# Refining a nanobody against a Parabacteroides DUF3859 protein

The surface this nanobody covers is a patch of strands and loops where aromatic side chains lie among charged ones. It belongs to a DUF3859 domain-containing protein from an unclassified Parabacteroides. All structures here are computed, and every verdict on binding comes from prediction rather than measurement.

Target sequence: MPKIAPVFSIKSYGLYTAWDRGSKDLPKIIKHTLDIPAELGVEFGFILSVKKGKGEILEYCIDHPPFCDEDGKVMPPFVGTYFVNSNDFEFFLGDTIWEPADDKRGTWTLVVSYKGKEVARKCFNIF

Starting nanobody: EVQLVESGGGLVQAGDSLRLSCTASGRTLSNYIMAWFRQAPGKEREFVSVIRVASRDKDYADSVRGRFSISADSAKNTVYLQMNSLKPEDTAVYYCAVSEVPYGGGPRSEDFYDHWGQGTQVTVSS

Co-folded model of the target and the binder:
Amino acid sequence: MPKIAPVFSIKSYGLYTAWDRGSKDLPKIIKHTLDIPAELGVEFGFILSVKKGKGEILEYCIDHPPFCDEDGKVMPPFVGTYFVNSNDFEFFLGDTIWEPADDKRGTWTLVVSYKGKEVARKCFNIF
Amino acid sequence: EVQLVESGGGLVQAGDSLRLSCTASGRTLSNYIMAWFRQAPGKEREFVSVIRVASRDKDYADSVRGRFSISADSAKNTVYLQMNSLKPEDTAVYYCAVSEVPYGGGPRSEDFYDHWGQGTQVTVSS
Repeated sequence: MPKIAPVFSIKSYGLYTAWDRGSKDLPKIIKHTLDIPAELGVEFGFILSVKKGKGEILEYCIDHPPFCDEDGKVMPPFVGTYFVNSNDFEFFLGDTIWEPADDKRGTWTLVVSYKGKEVARKCFNIF
Repeated sequence: EVQLVESGGGLVQAGDSLRLSCTASGRTLSNYIMAWFRQAPGKEREFVSVIRVASRDKDYADSVRGRFSISADSAKNTVYLQMNSLKPEDTAVYYCAVSEVPYGGGPRSEDFYDHWGQGTQVTVSS
């Protein structure tokens, strides 16, 4: 039997409930949208469903507007990995708009890759 | 392995200020998210404040917004919580926590954090 490849799908995207104070669950979708208000506490991103991927590693990249660190240098994209721990796996990739909100305006590109190949992408406009 | 040590707790009167410190050892904090939580007697541990250390993005629980201020000194591997206008309701053990995941989705949840300090007692008398 040929090896079954993982199956990726974006379950939801846009505005979510705040990943609330003490909750262990994924945030819940409020509105499907790519246009996100630059307001404090707004949670945005997407939930990715991964089937048949137990034991696999995913790479993520969150490219963001050129806001700066304490030294005035432009922050690099947020990058990292996820370990898929089940064959019916879901995770949220996104961010919460914290203080300050104004330098968060612009394009946010959220990408998930598997073995160097892009498997999910959403571009949000924080306005 | 990251080790976190809180300090600066104590007994004060309502209206006073205190500054808590959380110093990390074992790793540089520059790409980390760090938070303060607190636990009053008989209550669940609750979120107080969070900072993305490098960018200084920050958030506060509504109960402390405007009174508490979080900051970081990456050169000293230390995060601070400045607590002004203290109330008896602020009495708790204050814990610092760190996440090695740099994105912000869910930073108010305890499960977001990989490492915790031992806690420091803050007592505010009326």

Numbering runs sequentially along each chain, without an antibody scheme. Each step changes the parent, meaning the best design so far, and is compared with it.

## Step 1: Asp111Gly

What happens when CDR3 gives up an acidic side chain?

Prediction: Asp111Gly is expected to enhance affinity and is carried forward. The salt bridge to target Lys24 disappears, and glycine only grazes target Arg21 and Gly22. However, binder Ser109 gains a hydrogen bond to target Asp20, and binder Ser55 meets target Phe67. A small, flexible residue may let the loop settle better.

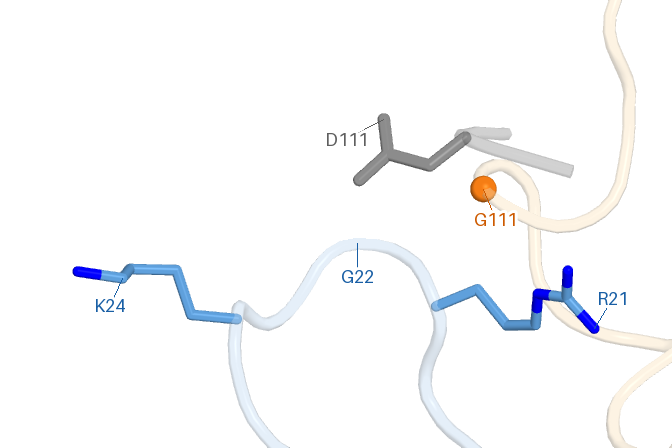
Asp111Gly, with the old residue in gray, the new in orange, and target Arg21, Gly22 and Lys24 in blue. Here and below, any dashes link polar atoms that lie close in one sampled model; some don't hold up in repeat predictions, and the text doesn't count them.

## Step 2: Ser55Asp/Ser109Thr/Gly111Tyr

How does an acid in CDR2 combine with larger residues in CDR3?

Prediction: Ser55Asp/Ser109Thr/Gly111Tyr scores far below the parent and is dropped. In the parent, Ser55 rests against target Phe67 and Met75, while Ser109 hydrogen-bonds to the target loop from Asp20 to Gly22. The variant cannot be placed reliably, so crowding at that loop is only a possible cause.

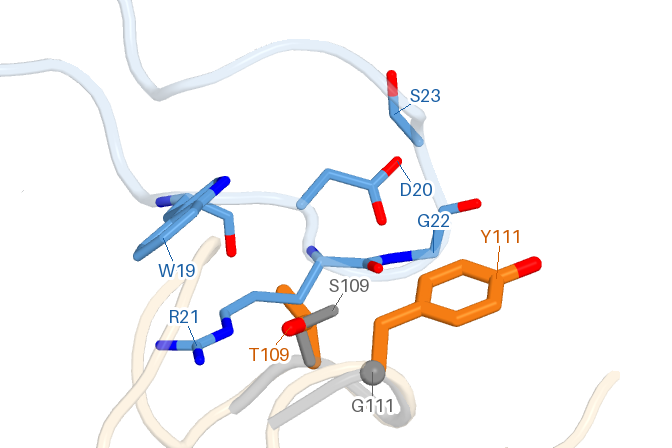
Ser109Thr/Gly111Tyr overlaid on the parent's pose, beside target Asp20, Arg21 and Gly22.

## Step 3: Ser55Arg/Gly106Pro

What about arginine in CDR2 and proline in CDR3?

Prediction: Ser55Arg/Gly106Pro is computed to be unfavorable, so the parent stays. Arg55 forms a salt bridge with target Asp95, but proline, which lacks a backbone NH, loses glycine's hydrogen bonds to target Glu43 and Thr96. Binder Ala54 also loses its backbone bond to target Glu70. Such losses may outweigh the new charge pair.

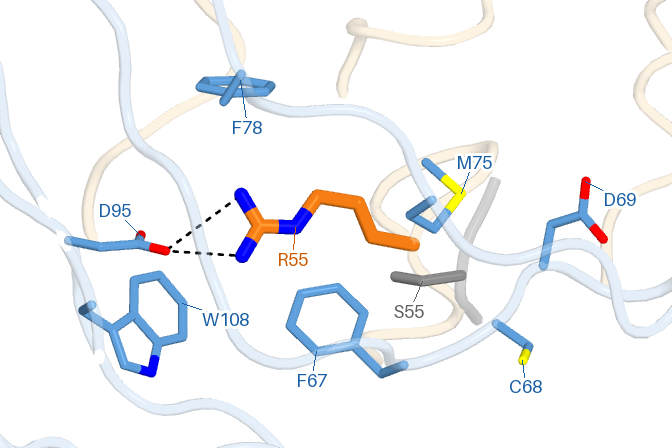
Ser55Arg among target Phe67, Met75, Phe78 and Asp95.

## Step 4: Tyr103Asn/Gly105Ala

What follows when CDR3 loses a ring and gains a methyl group?

Prediction: Tyr103Asn/Gly105Ala scores above the parent and replaces it. Asn103 keeps the hydrogen bond to target Tyr60, gives up contact with Leu93 and bonds to the backbone of Gly94. Binder position 105 trades a backbone bond to target Arg21 for packing against Phe92 and Gly94. Either change could improve the fit along this target strand.

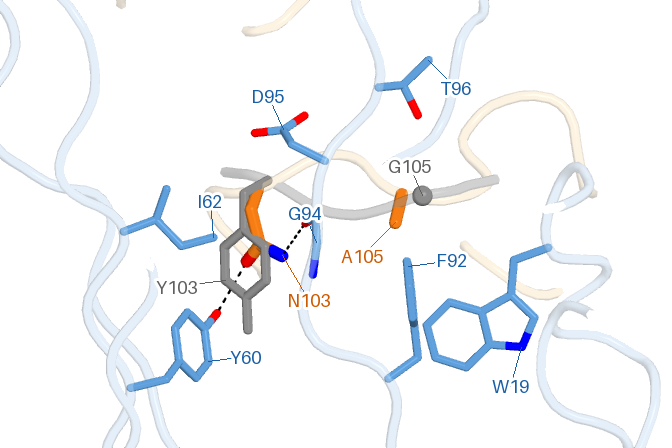
Tyr103Asn/Gly105Ala with target Tyr60, Ile62, Phe92 and Gly94.

## Step 5: Gly106Tyr/Phe112Gln

Does it matter where CDR3 carries an aromatic ring?

Prediction: Gly106Tyr/Phe112Gln is expected to reduce affinity sharply and is discarded. The backbone bond from position 106 shifts from target Glu43 to Thr96, and binder Ala105 leaves target Phe92. Gln112 still touches target Arg21, as phenylalanine did. Tyrosine may displace the loop, although neither change is tested alone.

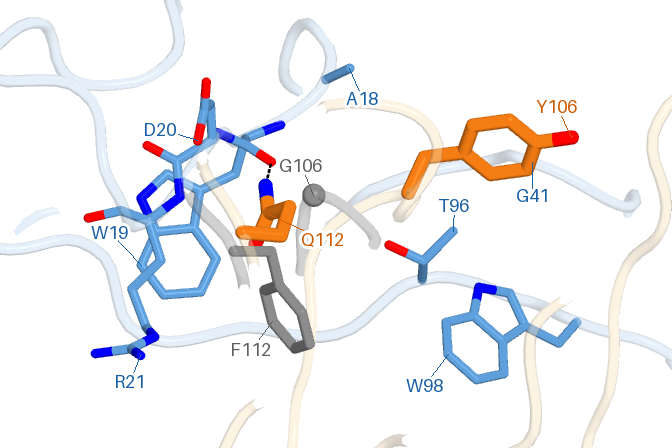
Gly106Tyr/Phe112Gln near target Arg21, Thr96 and Trp98.

## Step 6: Asp57Ser/Lys58Arg/Val101Ile

How does the design respond to removing a CDR2 acid alongside two conservative swaps?

Prediction: Asp57Ser/Lys58Arg/Val101Ile is predicted to be beneficial, and all three changes are kept. Ser57 replaces a salt bridge to target Lys104 with a hydrogen bond, plausibly relieving repulsion from target Asp103. Arg58 retains the backbone bond to target Glu99 and adds a salt bridge to it. In CDR3, Ile101 stays at the fringe. The contacts point toward CDR2, without singling out a change.

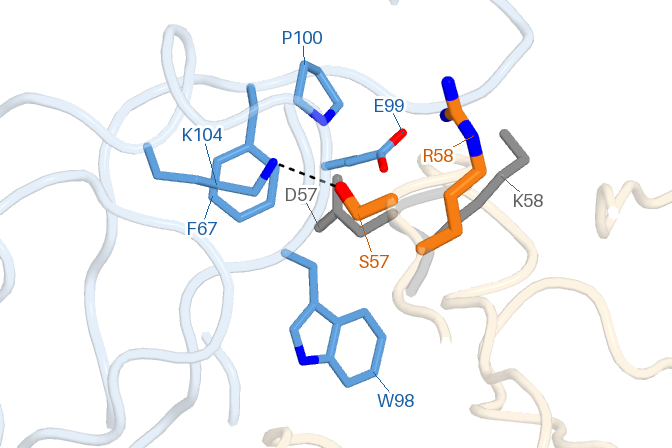
Asp57Ser/Lys58Arg beside target Trp98, Glu99 and Lys104.

## Step 7: Ala105Val/Gly111Asp

What if CDR3 takes a branched residue and regains its aspartate?

Prediction: Ala105Val/Gly111Asp is computed to be highly unfavorable, and the parent stands. No dependable structure emerges. The parent's Ala105 nestles against target Trp19 and Phe92, where valine may not fit, and Asp111 undoes the favorable change of step 1.

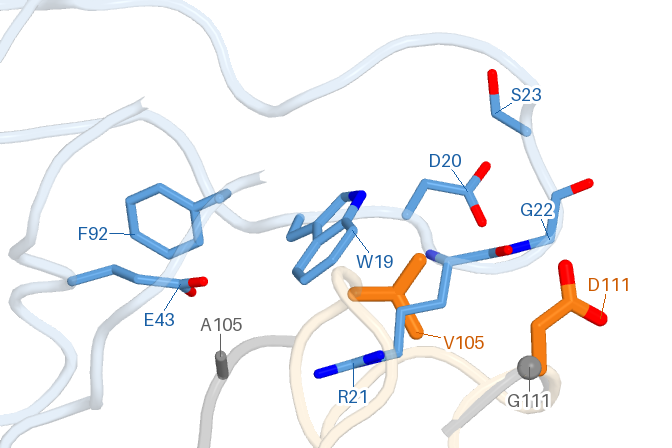
Ala105Val/Gly111Asp superimposed on the parent's pose, with target Trp19, Arg21, Gly22 and Phe92.

## Step 8: Ile33Leu/Pro102Gly/Gly111Phe

What comes of reshaping a CDR1 side chain while altering CDR3 twice?

Prediction: Ile33Leu/Pro102Gly/Gly111Phe scores far below the parent and is set aside. The parent's Ile33 lies against target Trp98, and its Pro102 against target Phe78. Disturbing these contacts or adding bulk at binder position 111 could be responsible, but the variant's placement is too uncertain to tell.

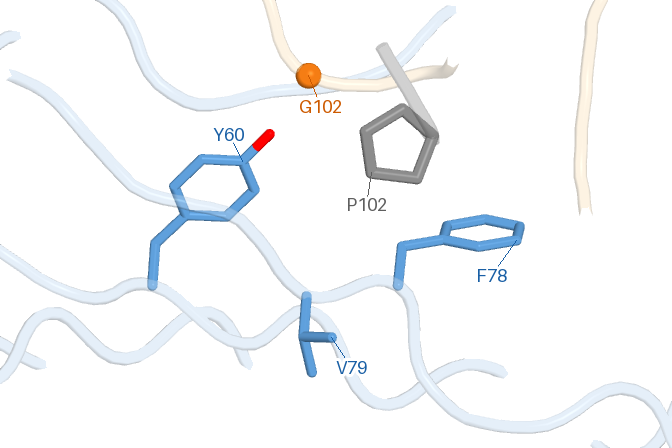
Pro102Gly laid onto the parent's pose, near target Tyr60, Phe78 and Val79.

## Step 9: Ile33Asn/Ser57Thr

How do asparagine in CDR1 and threonine in CDR2 fare?

Prediction: Ile33Asn/Ser57Thr is predicted to be very harmful and is not kept. Both parent residues touch target Trp98, and Ser57 also bonds to target Lys104. A polar amide or an extra methyl may spoil the fit around the indole ring, though there is no trustworthy pose to check.

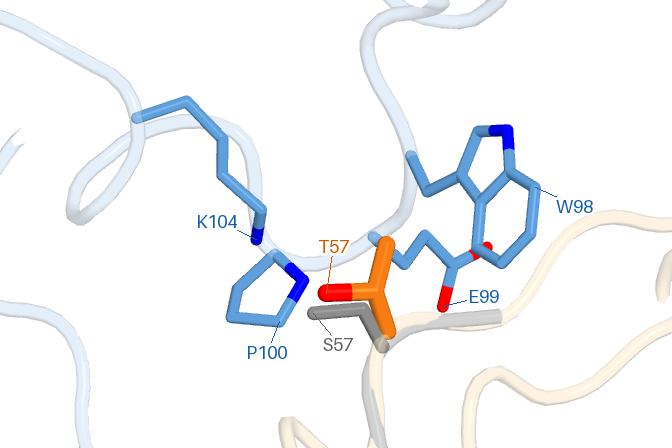
Ser57Thr overlaid on the parent's pose, with target Trp98, Glu99 and Lys104.

## Step 10: Pro107Ala

What is the effect of swapping a CDR3 proline for alanine?

Prediction: Pro107Ala is predicted to be helpful, giving a new parent. Alanine touches target Trp98 as proline did. Binder Tyr60 now reaches target Glu99, and binder Ala105 meets target Asp95, while other CDR3 contacts with target Phe78 and Thr96 lapse. This exchange does not clearly explain the gain; a less constrained backbone may contribute.

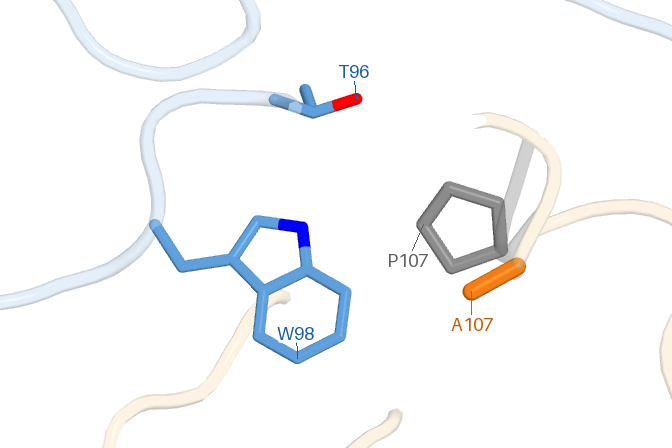
Pro107Ala next to target Thr96 and Trp98.

## Step 11: Asp59Leu

Does replacing a CDR2 acid with a hydrophobic residue make a difference?

Prediction: Asp59Leu is predicted to be roughly neutral, so Asp59 remains. Leucine keeps the contact with target Trp98 and extends to Leu40 and Gly41. CDR3 gains contacts too, while binder Ser55 loses target Phe67. Extra packing need not improve predicted affinity.

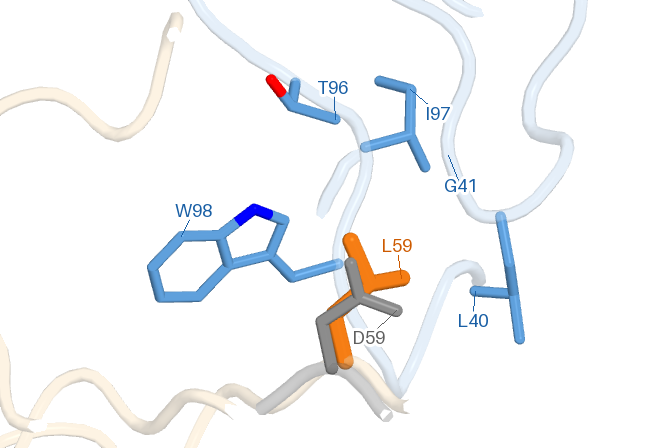
Asp59Leu with target Leu40, Gly41 and Trp98.

## Step 12: Arg56Asp

What does a charge reversal in CDR2 do?

Prediction: Arg56Asp is expected to reduce affinity greatly and is rejected. Arginine lies along target Glu70 and forms a salt bridge with it. The variant has no reliable pose, but aspartate would presumably turn that attraction into repulsion.

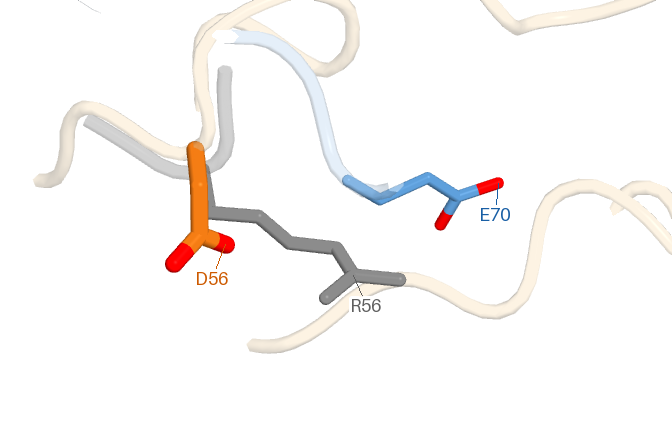
Arg56Asp placed on the parent's pose, opposite target Glu70.

## Step 13: Ser57Asp/Gly104Leu/Gly106His

What if CDR2 recovers an aspartate while two CDR3 glycines acquire side chains?

Prediction: Ser57Asp/Gly104Leu/Gly106His is predicted to be strongly deleterious, leaving the parent in place. Asp57 regains its salt bridge to target Lys104, but again sits near the negative target Asp103. Binder Leu104 reaches target Trp98, and binder His106 meets target Pro27 and Phe92. Meanwhile, binder Ser109 loses contacts with target Asp20 and Arg21, suggesting that the added bulk shifts CDR3.

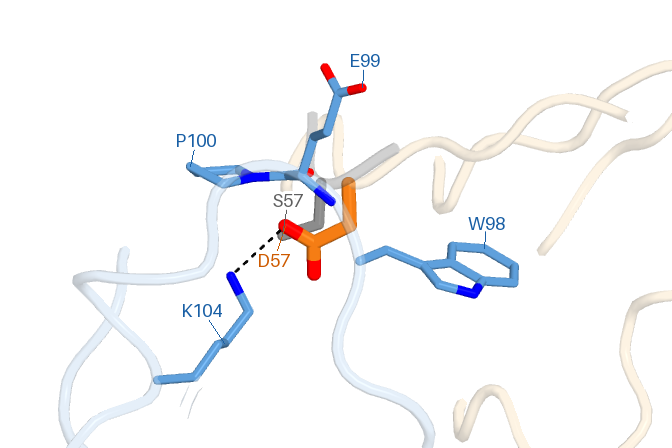
Ser57Asp beside target Trp98, Glu99 and Lys104.

## Step 14: Gly104Tyr

How does tyrosine at one of those glycines perform alone?

Prediction: Gly104Tyr scores below the parent, and glycine stays. The backbone bond to target Asp95 survives, and the new residue lies against target Asp95, Thr96 and Trp98. However, binder Arg52 loses its salt bridge to Asp95 and its contact with Trp98, so tyrosine seems to compete for the same surface.

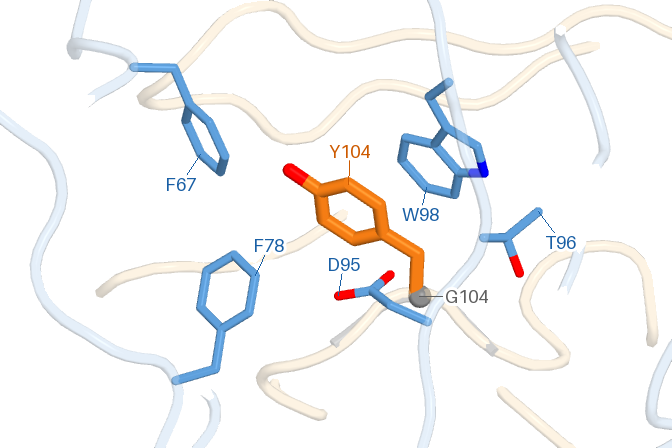
Gly104Tyr among target Asp95, Thr96 and Trp98.

## Step 15: Phe112Trp

What does a larger aromatic ring late in CDR3 bring?

Prediction: Phe112Trp is computed to be unfavorable and is not adopted. Phenylalanine rests on target Arg21, whereas tryptophan contacts target Trp19, and binder Asn103 loses its packing against target Tyr60. The new contacts, including some elsewhere, apparently fail to compensate.

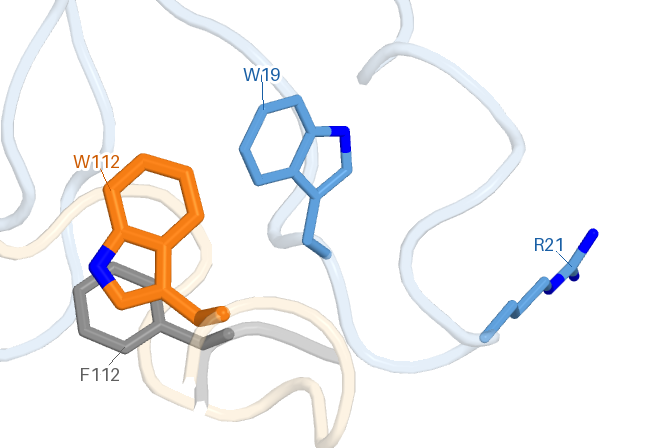
Phe112Trp with target Trp19 and Arg21.

## The resulting design

The best design comes from step 10 and carries Asp57Ser/Lys58Arg/Val101Ile/Tyr103Asn/Gly105Ala/Pro107Ala/Asp111Gly. It scores far above the starting nanobody, and its interface is predicted with confidence.

Final sequence: EVQLVESGGGLVQAGDSLRLSCTASGRTLSNYIMAWFRQAPGKEREFVSVIRVASRSRDYADSVRGRFSISADSAKNTVYLQMNSLKPEDTAVYYCAVSEIPNGAGARSEGFYDHWGQGTQVTVSS

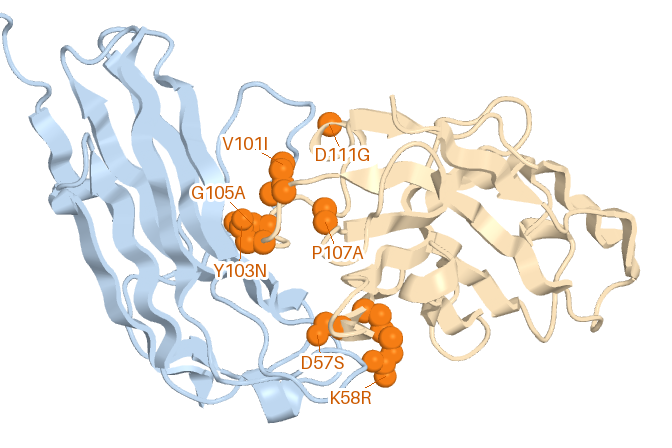
The whole final complex, with the target pale blue, the binder pale orange, and side chains that differ from the start as orange spheres.

## What this target wants from a binder

The predictions favor a binder that surrounds target Trp98, here with Ile33, Val50, Arg52, Ser57, Asp59 and Ala107. Alanine is preferred to proline at 107, while position 59 accepts leucine about as well as aspartate.

They also favor a CDR2 that complements the target's acids: Arg52 facing target Asp95, Arg56 facing target Glu70, and Arg58 along target Glu99, next to a small, neutral Ser57. Arg56 has the clearest support, since it is changed alone.

In CDR3, the favored residues are mostly compact. Pro102 covers target Phe78, Asn103 hydrogen-bonds to target Tyr60 and Gly94, and binder Gly104 and Ala105 lie along the target strand. Binder Ser109 and Phe112 engage the loop around target Arg21, with glycine preferred at binder position 111.

The predictions argue against aspartate at binder position 56 or 111, tyrosine at 104 and tryptophan at 112. Replacing binder Ile33, Ser55 or Gly106, or enlarging Ala105 or Gly111, also looks risky, though that evidence comes mainly from combined changes.